Scientist: The target is a PadR family transcriptional regulator from the TACK group: MAYERFVRKLTKENLWLYVIRVLKDKPMYGYEVKKAIKERFKFSPSTVTVYAVLYKMSREGLIRKIKSDGDTYYTLTEKGIEEFNKAKLFIDSLRNELFKN

The starting nanobody, with both chains numbered sequentially: QVQLVESGGGLVQAGDSLRVSCAGSGFRTDDALMGWFRQAPGKEREFVASIFGKNIKLYADSVRGRFTISRDNAESMMYLQMNSLKPEDTAVYYCAANRKFSGVMNSESSFKYWGQGTQVTVSS

Modelled complex:
Amino acid sequence: MAYERFVRKLTKENLWLYVIRVLKDKPMYGYEVKKAIKERFKFSPSTVTVYAVLYKMSREGLIRKIKSDGDTYYTLTEKGIEEFNKAKLFIDSLRNELFKN
Amino acid sequence: QVQLVESGGGLVQAGDSLRVSCAGSGFRTDDALMGWFRQAPGKEREFVASIFGKNIKLYADSVRGRFTISRDNAESMMYLQMNSLKPEDTAVYYCAANRKFSGVMNSESSFKYWGQGTQVTVSS
């Protein structure tokens, strides 16, 4: 269905947006990121998907890993904030153009 | 009222160690972001190290392995232990903090409160 596909494309297939949004609140370990996304945005990505996205975002320089007492925490970089703000501007513009009367 | 007061700066020789301290009143240390920045003459202020909560620490590449950030919640203190000091570490060192985390651990915009700075001078 078109609407269900639209939601999937904007949530699970663009999970990086939601990862950045929750990391704006504090540094988190990977399971904490998964839990925060479910709580805040009411969709539940799989554990495998979350860690795959965290790995890719780290490779792209959007987030940084910090090792602390045997745990790996994730936190934002300035590049991650910049990319998030570009997406925000795009979404704002798209909303206006698609739905304005 | 939030106040940050640095101490412990001074003149040392290359290779020496120095510990600078930051006393912070009115903070909740559990949820605070705290950090150190420095400004050398004629340069922009740059990130040195930051700590979130008890033990989540980030360092600038130029100081990694030589500097250690720590905090003592019972004393409301933050410290920067600086080992193997080099002349290029010469700067005014600023303590900085925010009661609430706001995104990026090493960005100046993440820190709302700033101390007056303490001078560290490393002679060759």
């Amino acid at each position: 269905m078109a609407y269900e596909r639209f939601v999937r494309k904007l949530t699970k297939e663009n999970l990086w947006l939601y990862v950045i949004r929750v990391l704006k609140d504090k540094p988190m370990y990977g399971y904490e990121v998964k839990k925060a996304i479910k709580e805040r945005f009411k969709f539940s990505p799989s554990t495998v998907t979350v860690y795959a996205v965290l790995y890719k975002m780290s490779r792209e320089g959007l987030i940084r890993k910090i090792k602390s007492d045997g745990d790996t925490y994730y936190t934002l970089t300035e590049k991650g904030i910049e990319e998030f703000n570009k997406a925000k501007l795009f979404i704002d513009s798209l909303r206006n153009e698609l739905f304005k009367n | 009222q939030v106040q940050l007061v640095e101490s412990g700066g001074g003149l040392v020789q290359a290779g020496d160690s120095l510990r600078v301290s930051c006393a912070g009143s009115g903070f909740r240390t559990d949820d605070a972001l705290m950090g150190w920045f420095r400004q050398a003459p004629g340069k922009e202020r740059e990130f040195v190290a930051s700590i979130f909560g008890k033990n989540i620490k980030l360092y600038a590449d130029s100081v990694r392995g030589r500097f250690t950030i720590s905090r003592d919640n019972a004393e409301s203190m933050m410290y920067l232990q600086m080992n193997s000091l080099k002349p290029e570490d010469t700067a005014v060192y600023y303590c900085a903090a925010n009661r609430k985390f706001s995104g990026v651990m090493n960005s100046e915009s993440s820190f709302k409160y700033w101390g007056q700075g303490t001078q560290v001078t490393v002679s060759s």

Colleague: All structures and binding effects here are computed, not measured.

Scientist: The first mutant changes binder isoleucine 56 to glutamate, phenylalanine 101 to leucine and glycine 103 to alanine. On the target, Ile56 contacts Pro27, Ile66 and Tyr73, Phe101 covers Lys24 through Pro27, and Gly103 grazes Leu23, Lys24, Thr75 and Leu76. Does it stick better?

Colleague: No, predicted binding is far worse, with no reliable pose. Putting charge against a hydrophobic patch may hurt, but the three effects can't be separated.

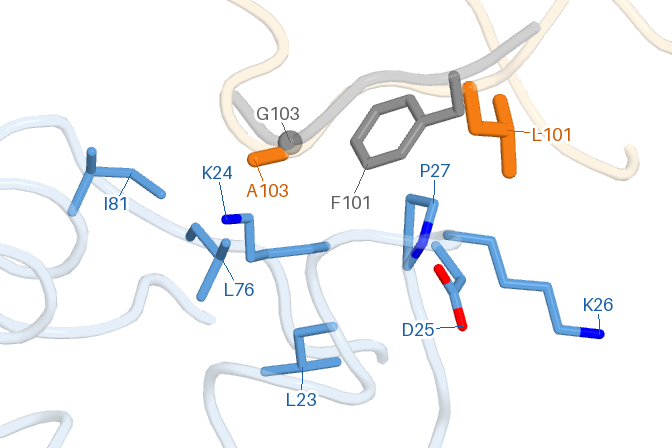
Phenylalanine 101 to leucine and glycine 103 to alanine, overlaid on the earlier pose near target Lys24 and Leu76, with old side chains gray, new ones orange and target residues blue. Only one of the repeated predictions is pictured each time, with dashes for its possible hydrogen bonds; the text counts only contacts that most of the models share.

Scientist: Phe52 rests on target Lys26 and Pro27, and Asn106 brushes target Arg64. Do phenylalanine 52 to asparagine and asparagine 106 to lysine compromise binding?

Colleague: Yes, severely, in the prediction. No convincing pose emerges. Losing a ring against proline or bringing lysine near arginine could be responsible.

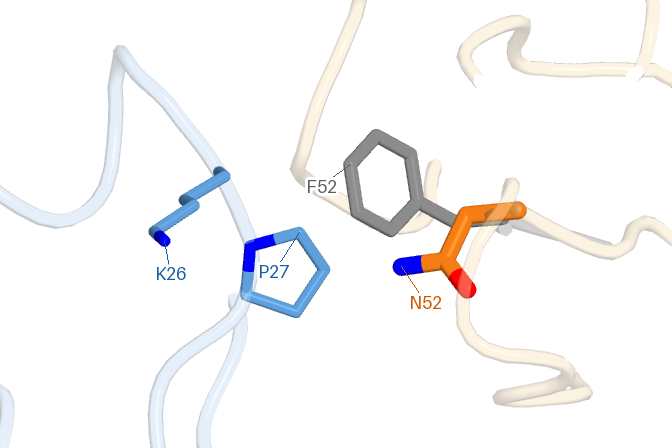
Phenylalanine 52 to asparagine, overlaid on the earlier pose by target Lys26 and Pro27.

Scientist: Do phenylalanine 52 to isoleucine, isoleucine 56 to lysine and glycine 103 to aspartate weaken it? The first two share target Pro27, and the glycine skims Leu76.

Colleague: Yes, it's predicted to be much weaker, again without a dependable pose. Disturbing both partners of Pro27 may contribute.

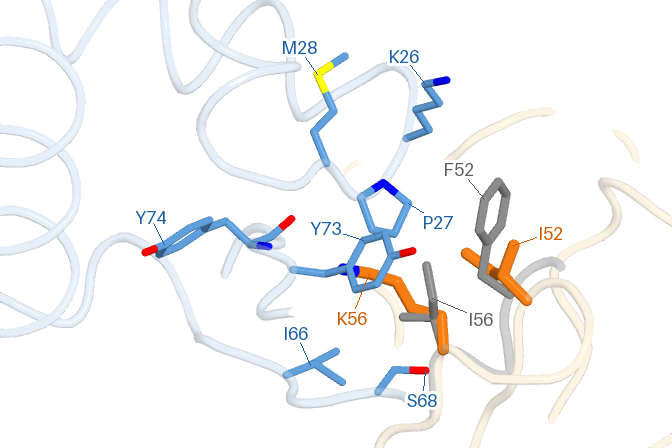
Isoleucine 56 to lysine and phenylalanine 52 to isoleucine, overlaid on the earlier pose around target Pro27 and Tyr73.

Scientist: Val104, in CDR3, leans on target Thr77. Does valine 104 to glutamine help it stick?

Colleague: No, predicted binding worsens. Gln104 reaches target Leu76 and Ile81 as well, and Gly103 gains a backbone hydrogen bond with Leu76, while Phe101 loses Lys24. A polar amide may suit those greasy neighbors poorly.

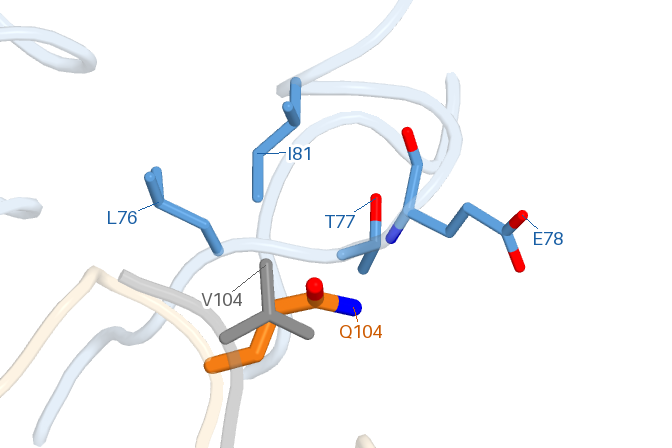
Valine 104 to glutamine beside target Leu76, Thr77 and Ile81.

Scientist: Does phenylalanine 101 to methionine, replacing the ring across target Lys24 through Pro27, compromise binding?

Colleague: Yes, the prediction is worse. Met101 keeps only Lys26 and Pro27. A broad ring probably covers this stretch better than a flexible chain.

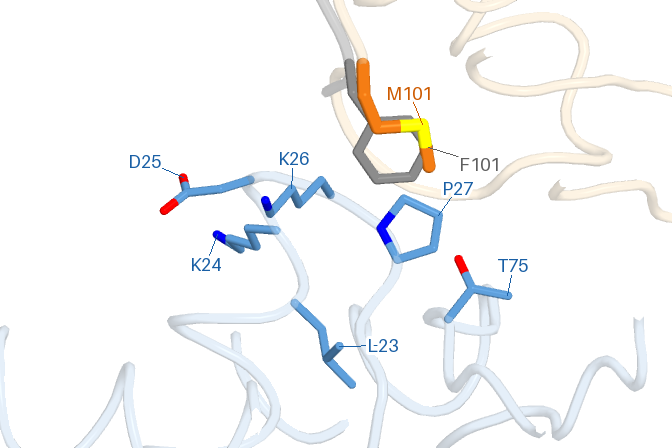
Phenylalanine 101 to methionine along target Lys24 through Pro27.

Scientist: Asn55 hydrogen-bonds to target Ser68 and Asp69. Do asparagine 55 to histidine, phenylalanine 101 to leucine and asparagine 106 to methionine, the last two facing Pro27 and Arg64, weaken the binder?

Colleague: Yes, it's modelled as far weaker. His55 loses Asp69 and Leu101 misses Lys24, while binder Leu58 and Met105 lose target Arg64 and Thr75. The losses may add up.

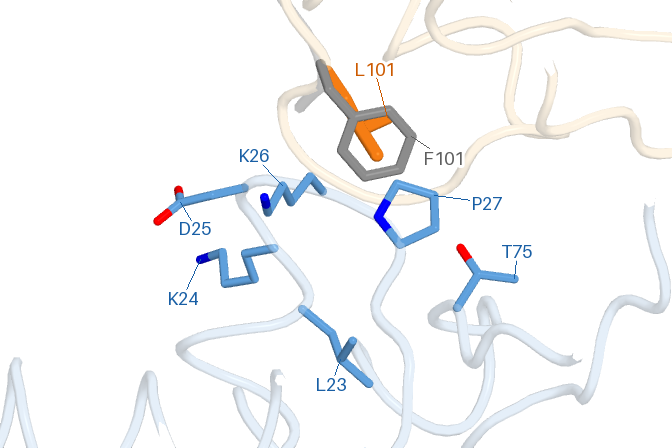
Phenylalanine 101 to leucine along target Lys24 through Pro27.

Scientist: Leu58, in CDR2, lies against target Arg64. Does leucine 58 to proline improve things?

Colleague: No, predicted binding stays roughly where it was. Pro58 contacts target Ile66 instead, and binder Gly103 gains the Leu76 bond as Asn55 loses Asp69. The position seems tolerant.

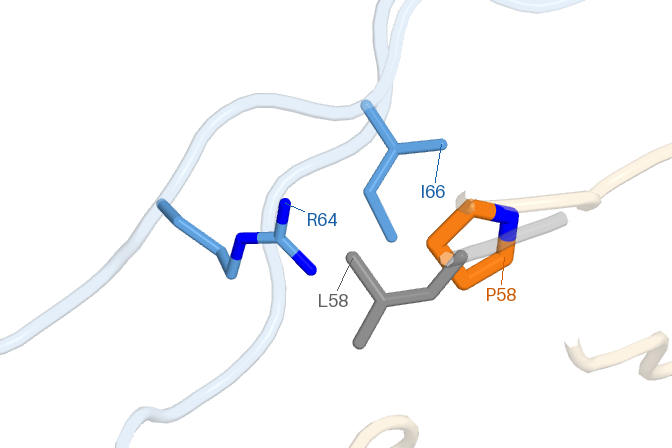
Leucine 58 to proline near target Arg64 and Ile66.

Scientist: Ser102 only grazes target Lys24. Does serine 102 to threonine compromise binding?

Colleague: No, it's a predicted improvement and becomes the best design so far. Thr102 just brushes Lys24 and Ile81, and Phe101 loses Lys24, but Gly103's backbone now bonds with both Thr75 and Leu76. The branched side chain may steady the loop.

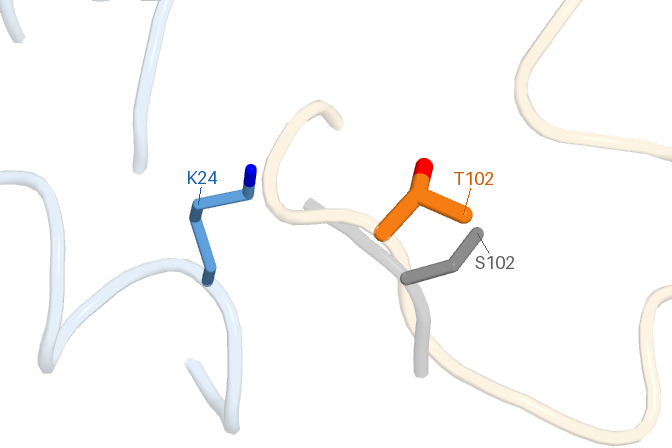
Serine 102 to threonine beside target Lys24.

Scientist: With Thr102 kept, Phe101 covers target Asp25 through Pro27. Does phenylalanine 101 to tyrosine weaken binding?

Colleague: No, predicted binding is essentially unchanged, so phenylalanine stays. Tyr101 adds contact with Lys24, and either ring appears to serve.

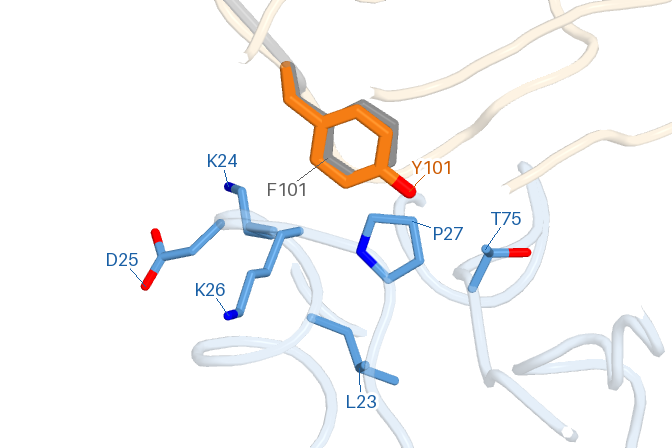
Phenylalanine 101 to tyrosine along target Lys24 through Pro27.

Scientist: Leu58 now touches target Arg64 and Ile66, and Thr102 skims Lys24 and Ile81. Do leucine 58 to tyrosine and threonine 102 to serine make it stick better?

Colleague: No, the prediction is about level. Tyr58 adds a hydrogen bond to Arg64, while Met105 loses Thr75. A gain at 58 might offset giving up threonine.

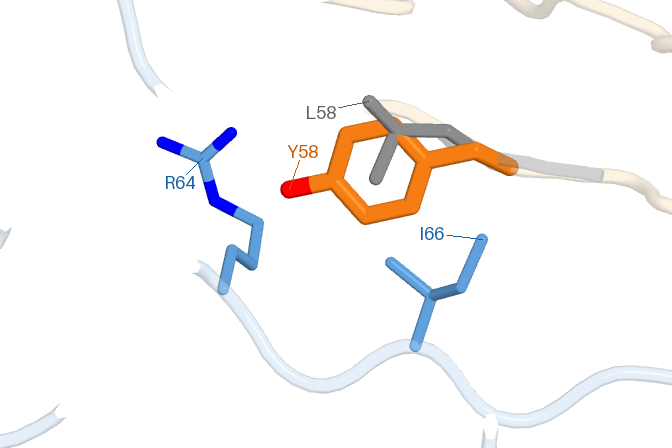
Leucine 58 to tyrosine against target Arg64 and Ile66.

Scientist: Do phenylalanine 101 to histidine, glycine 103 to isoleucine and asparagine 106 to tyrosine compromise it? They currently meet target Asp25 through Pro27, Thr75 and Leu76, and Arg64, respectively.

Colleague: Yes, the predicted loss is large. His101 merely grazes Lys24, Ile103 bonds with Lys24's backbone instead, and Tyr106 moves to Thr77 and Glu78. The binder's own Arg64 also approaches the target's Arg64. Bulk at 103 may displace the loop.

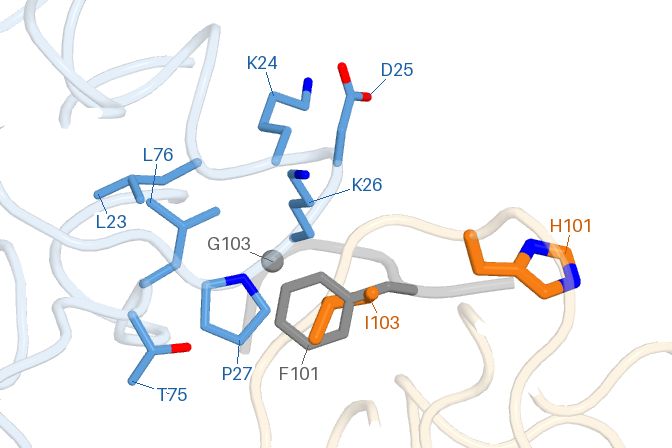
Glycine 103 to isoleucine and phenylalanine 101 to histidine near target Lys24, Thr75 and Leu76.

Scientist: Val104 now spans target Leu76 through Glu78. Does valine 104 to isoleucine weaken binding, alongside leucine 58 to valine by Arg64 and phenylalanine 101 to tyrosine by Pro27?

Colleague: Yes, it's predicted weaker. Ile104 adds target Ile81 and Tyr101 adds Lys24, but Val58 loses Arg64 and binder Ser107 loses Glu78. Tyrosine alone was neutral, so I suspect the other two.

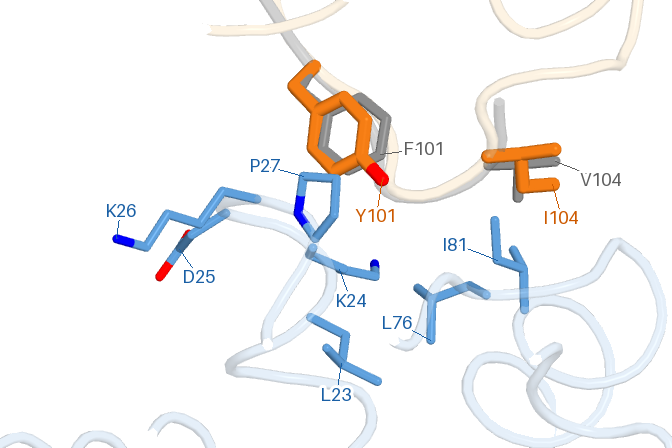
Phenylalanine 101 to tyrosine and valine 104 to isoleucine near target Pro27, Leu76 and Ile81.

Scientist: Do glycine 103 to leucine and valine 104 to serine, both lying along target Thr75 through Glu78, improve binding?

Colleague: No, the prediction is far worse and gives no trustworthy pose. Leucine may crowd the backbone pairing, while serine gives up nonpolar surface.

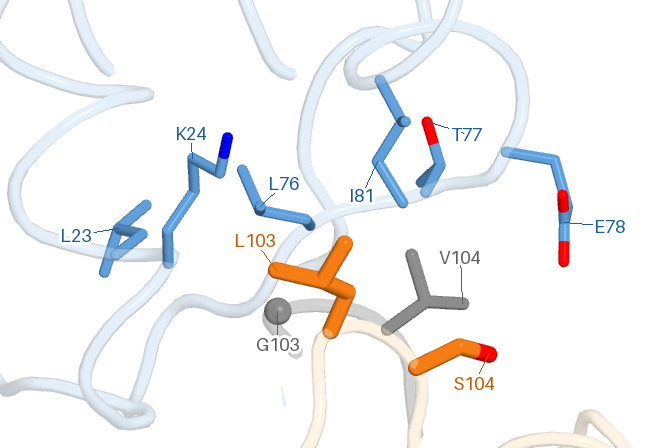
Glycine 103 to leucine and valine 104 to serine near target Leu76 and Thr77.

Scientist: Asp31, in CDR1, has no lasting target contact, while Phe52 and Phe101 share Lys26 and Pro27. Do aspartate 31 to proline, phenylalanine 52 to tyrosine and phenylalanine 101 to tyrosine compromise binding?

Colleague: No, predicted binding improves, making this the best design so far. Tyr52 keeps its contacts, and Tyr101 adds Lys24 and a hydrogen bond to Thr75. Pro31 makes no regular contact but might stiffen its loop. None can be credited alone.

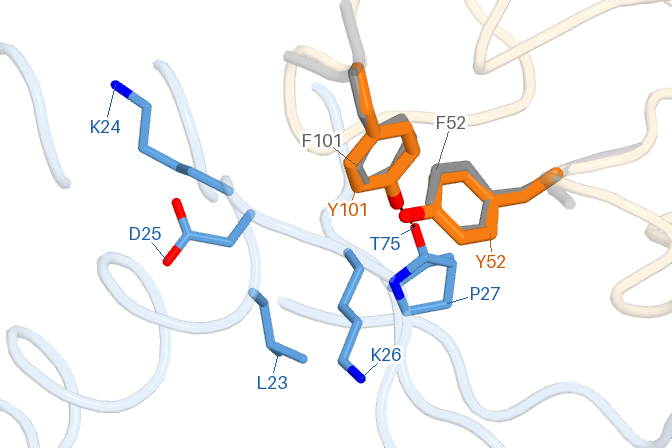
Phenylalanines 52 and 101 to tyrosine around target Lys26, Pro27 and Thr75.

Scientist: Building on those, Gly103 bonds with target Thr75 and Leu76, and Ser107 with Glu78. Do glycine 103 to valine and serine 107 to aspartate weaken it?

Colleague: Yes, it's computed to be much weaker, with no credible pose. Valine may not fit, and aspartate could repel Glu78.

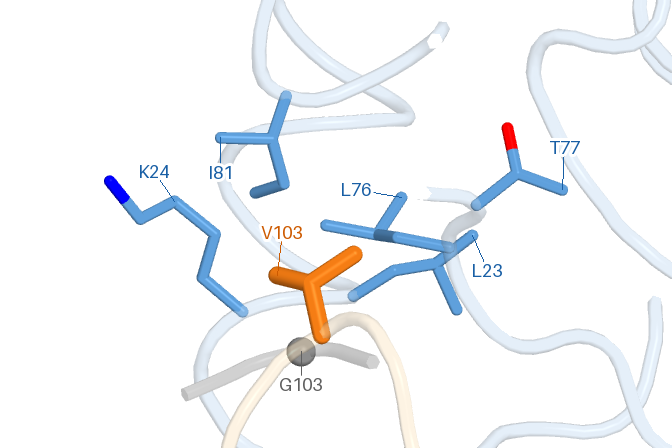
Glycine 103 to valine, overlaid on the earlier pose near target Lys24 and Leu76.

Scientist: Leu58 contacts target Arg64 and Ile66, and Ser109 has no consistent partner. Do leucine 58 to aspartate and serine 109 to lysine make it stick better?

Colleague: Yes, predicted binding improves, and this becomes the best design so far. Asp58 forms a salt bridge with Arg64 and keeps Ile66, which Met105 also contacts. Lys109 grazes Glu78, which Val104 leaves. Complementary charge plausibly helps at either site.

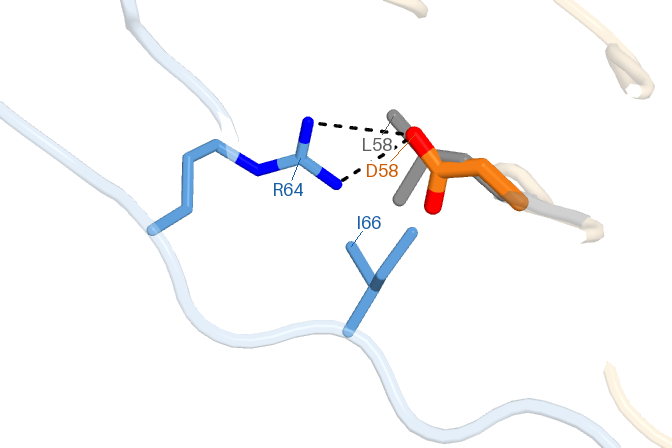
Leucine 58 to aspartate beside target Arg64 and Ile66.

Scientist: From there, does tyrosine 52 to phenylalanine, against target Lys26 and Pro27, compromise binding?

Colleague: No, the predictions roughly match, so tyrosine stays. Phe52 keeps both contacts, and Lys109 settles against Glu78. The hydroxyl seems dispensable.

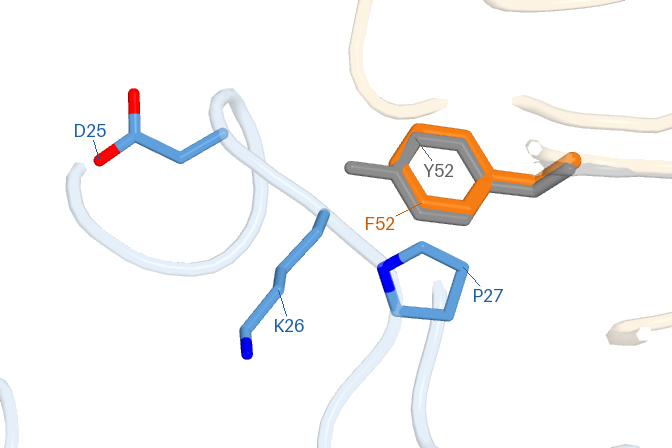
Tyrosine 52 to phenylalanine against target Lys26 and Pro27.

Scientist: Which design is best overall?

Colleague: The one carrying Pro31, Tyr52, Asp58, Tyr101, Thr102 and Lys109, predicted to bind far better than the start, with a confidently modelled interface: QVQLVESGGGLVQAGDSLRVSCAGSGFRTDPALMGWFRQAPGKEREFVASIYGKNIKDYADSVRGRFTISRDNAESMMYLQMNSLKPEDTAVYYCAANRKYTGVMNSEKSFKYWGQGTQVTVSS

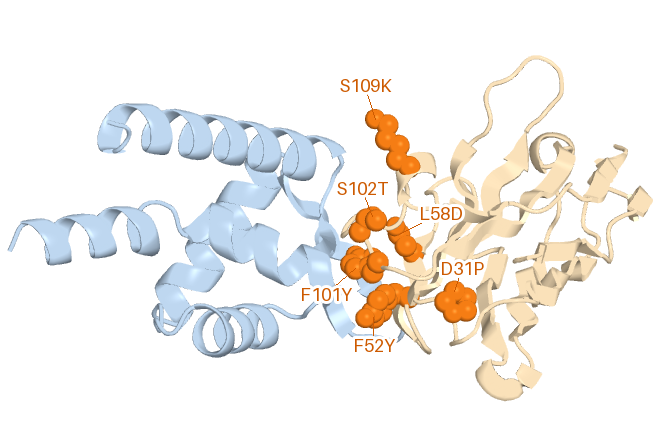
The final complex, target pale blue and binder pale orange, with side chains that differ from the start as orange spheres.

Scientist: What does this target want from a binder?

Colleague: The predictions favor phenylalanine or tyrosine at binder positions 52 and 101, over target Lys24 through Pro27, with hydrophobic Ile56 against Pro27 and Tyr73. They favor Thr102, Gly103 and Val104, with the glycine's backbone paired to target Leu76, and retain Met105 on Ile66 and Thr75. Matching charges look useful: Asp58 at target Arg64, and perhaps Lys109 near Glu78, which Ser107 hydrogen-bonds.

They argue against methionine at 101 and glutamine at 104. Also best avoided, though seen only in combined mutants, are losing the ring at 52, charge at 56, any side chain at 103, and like charges facing target Arg64 or Glu78.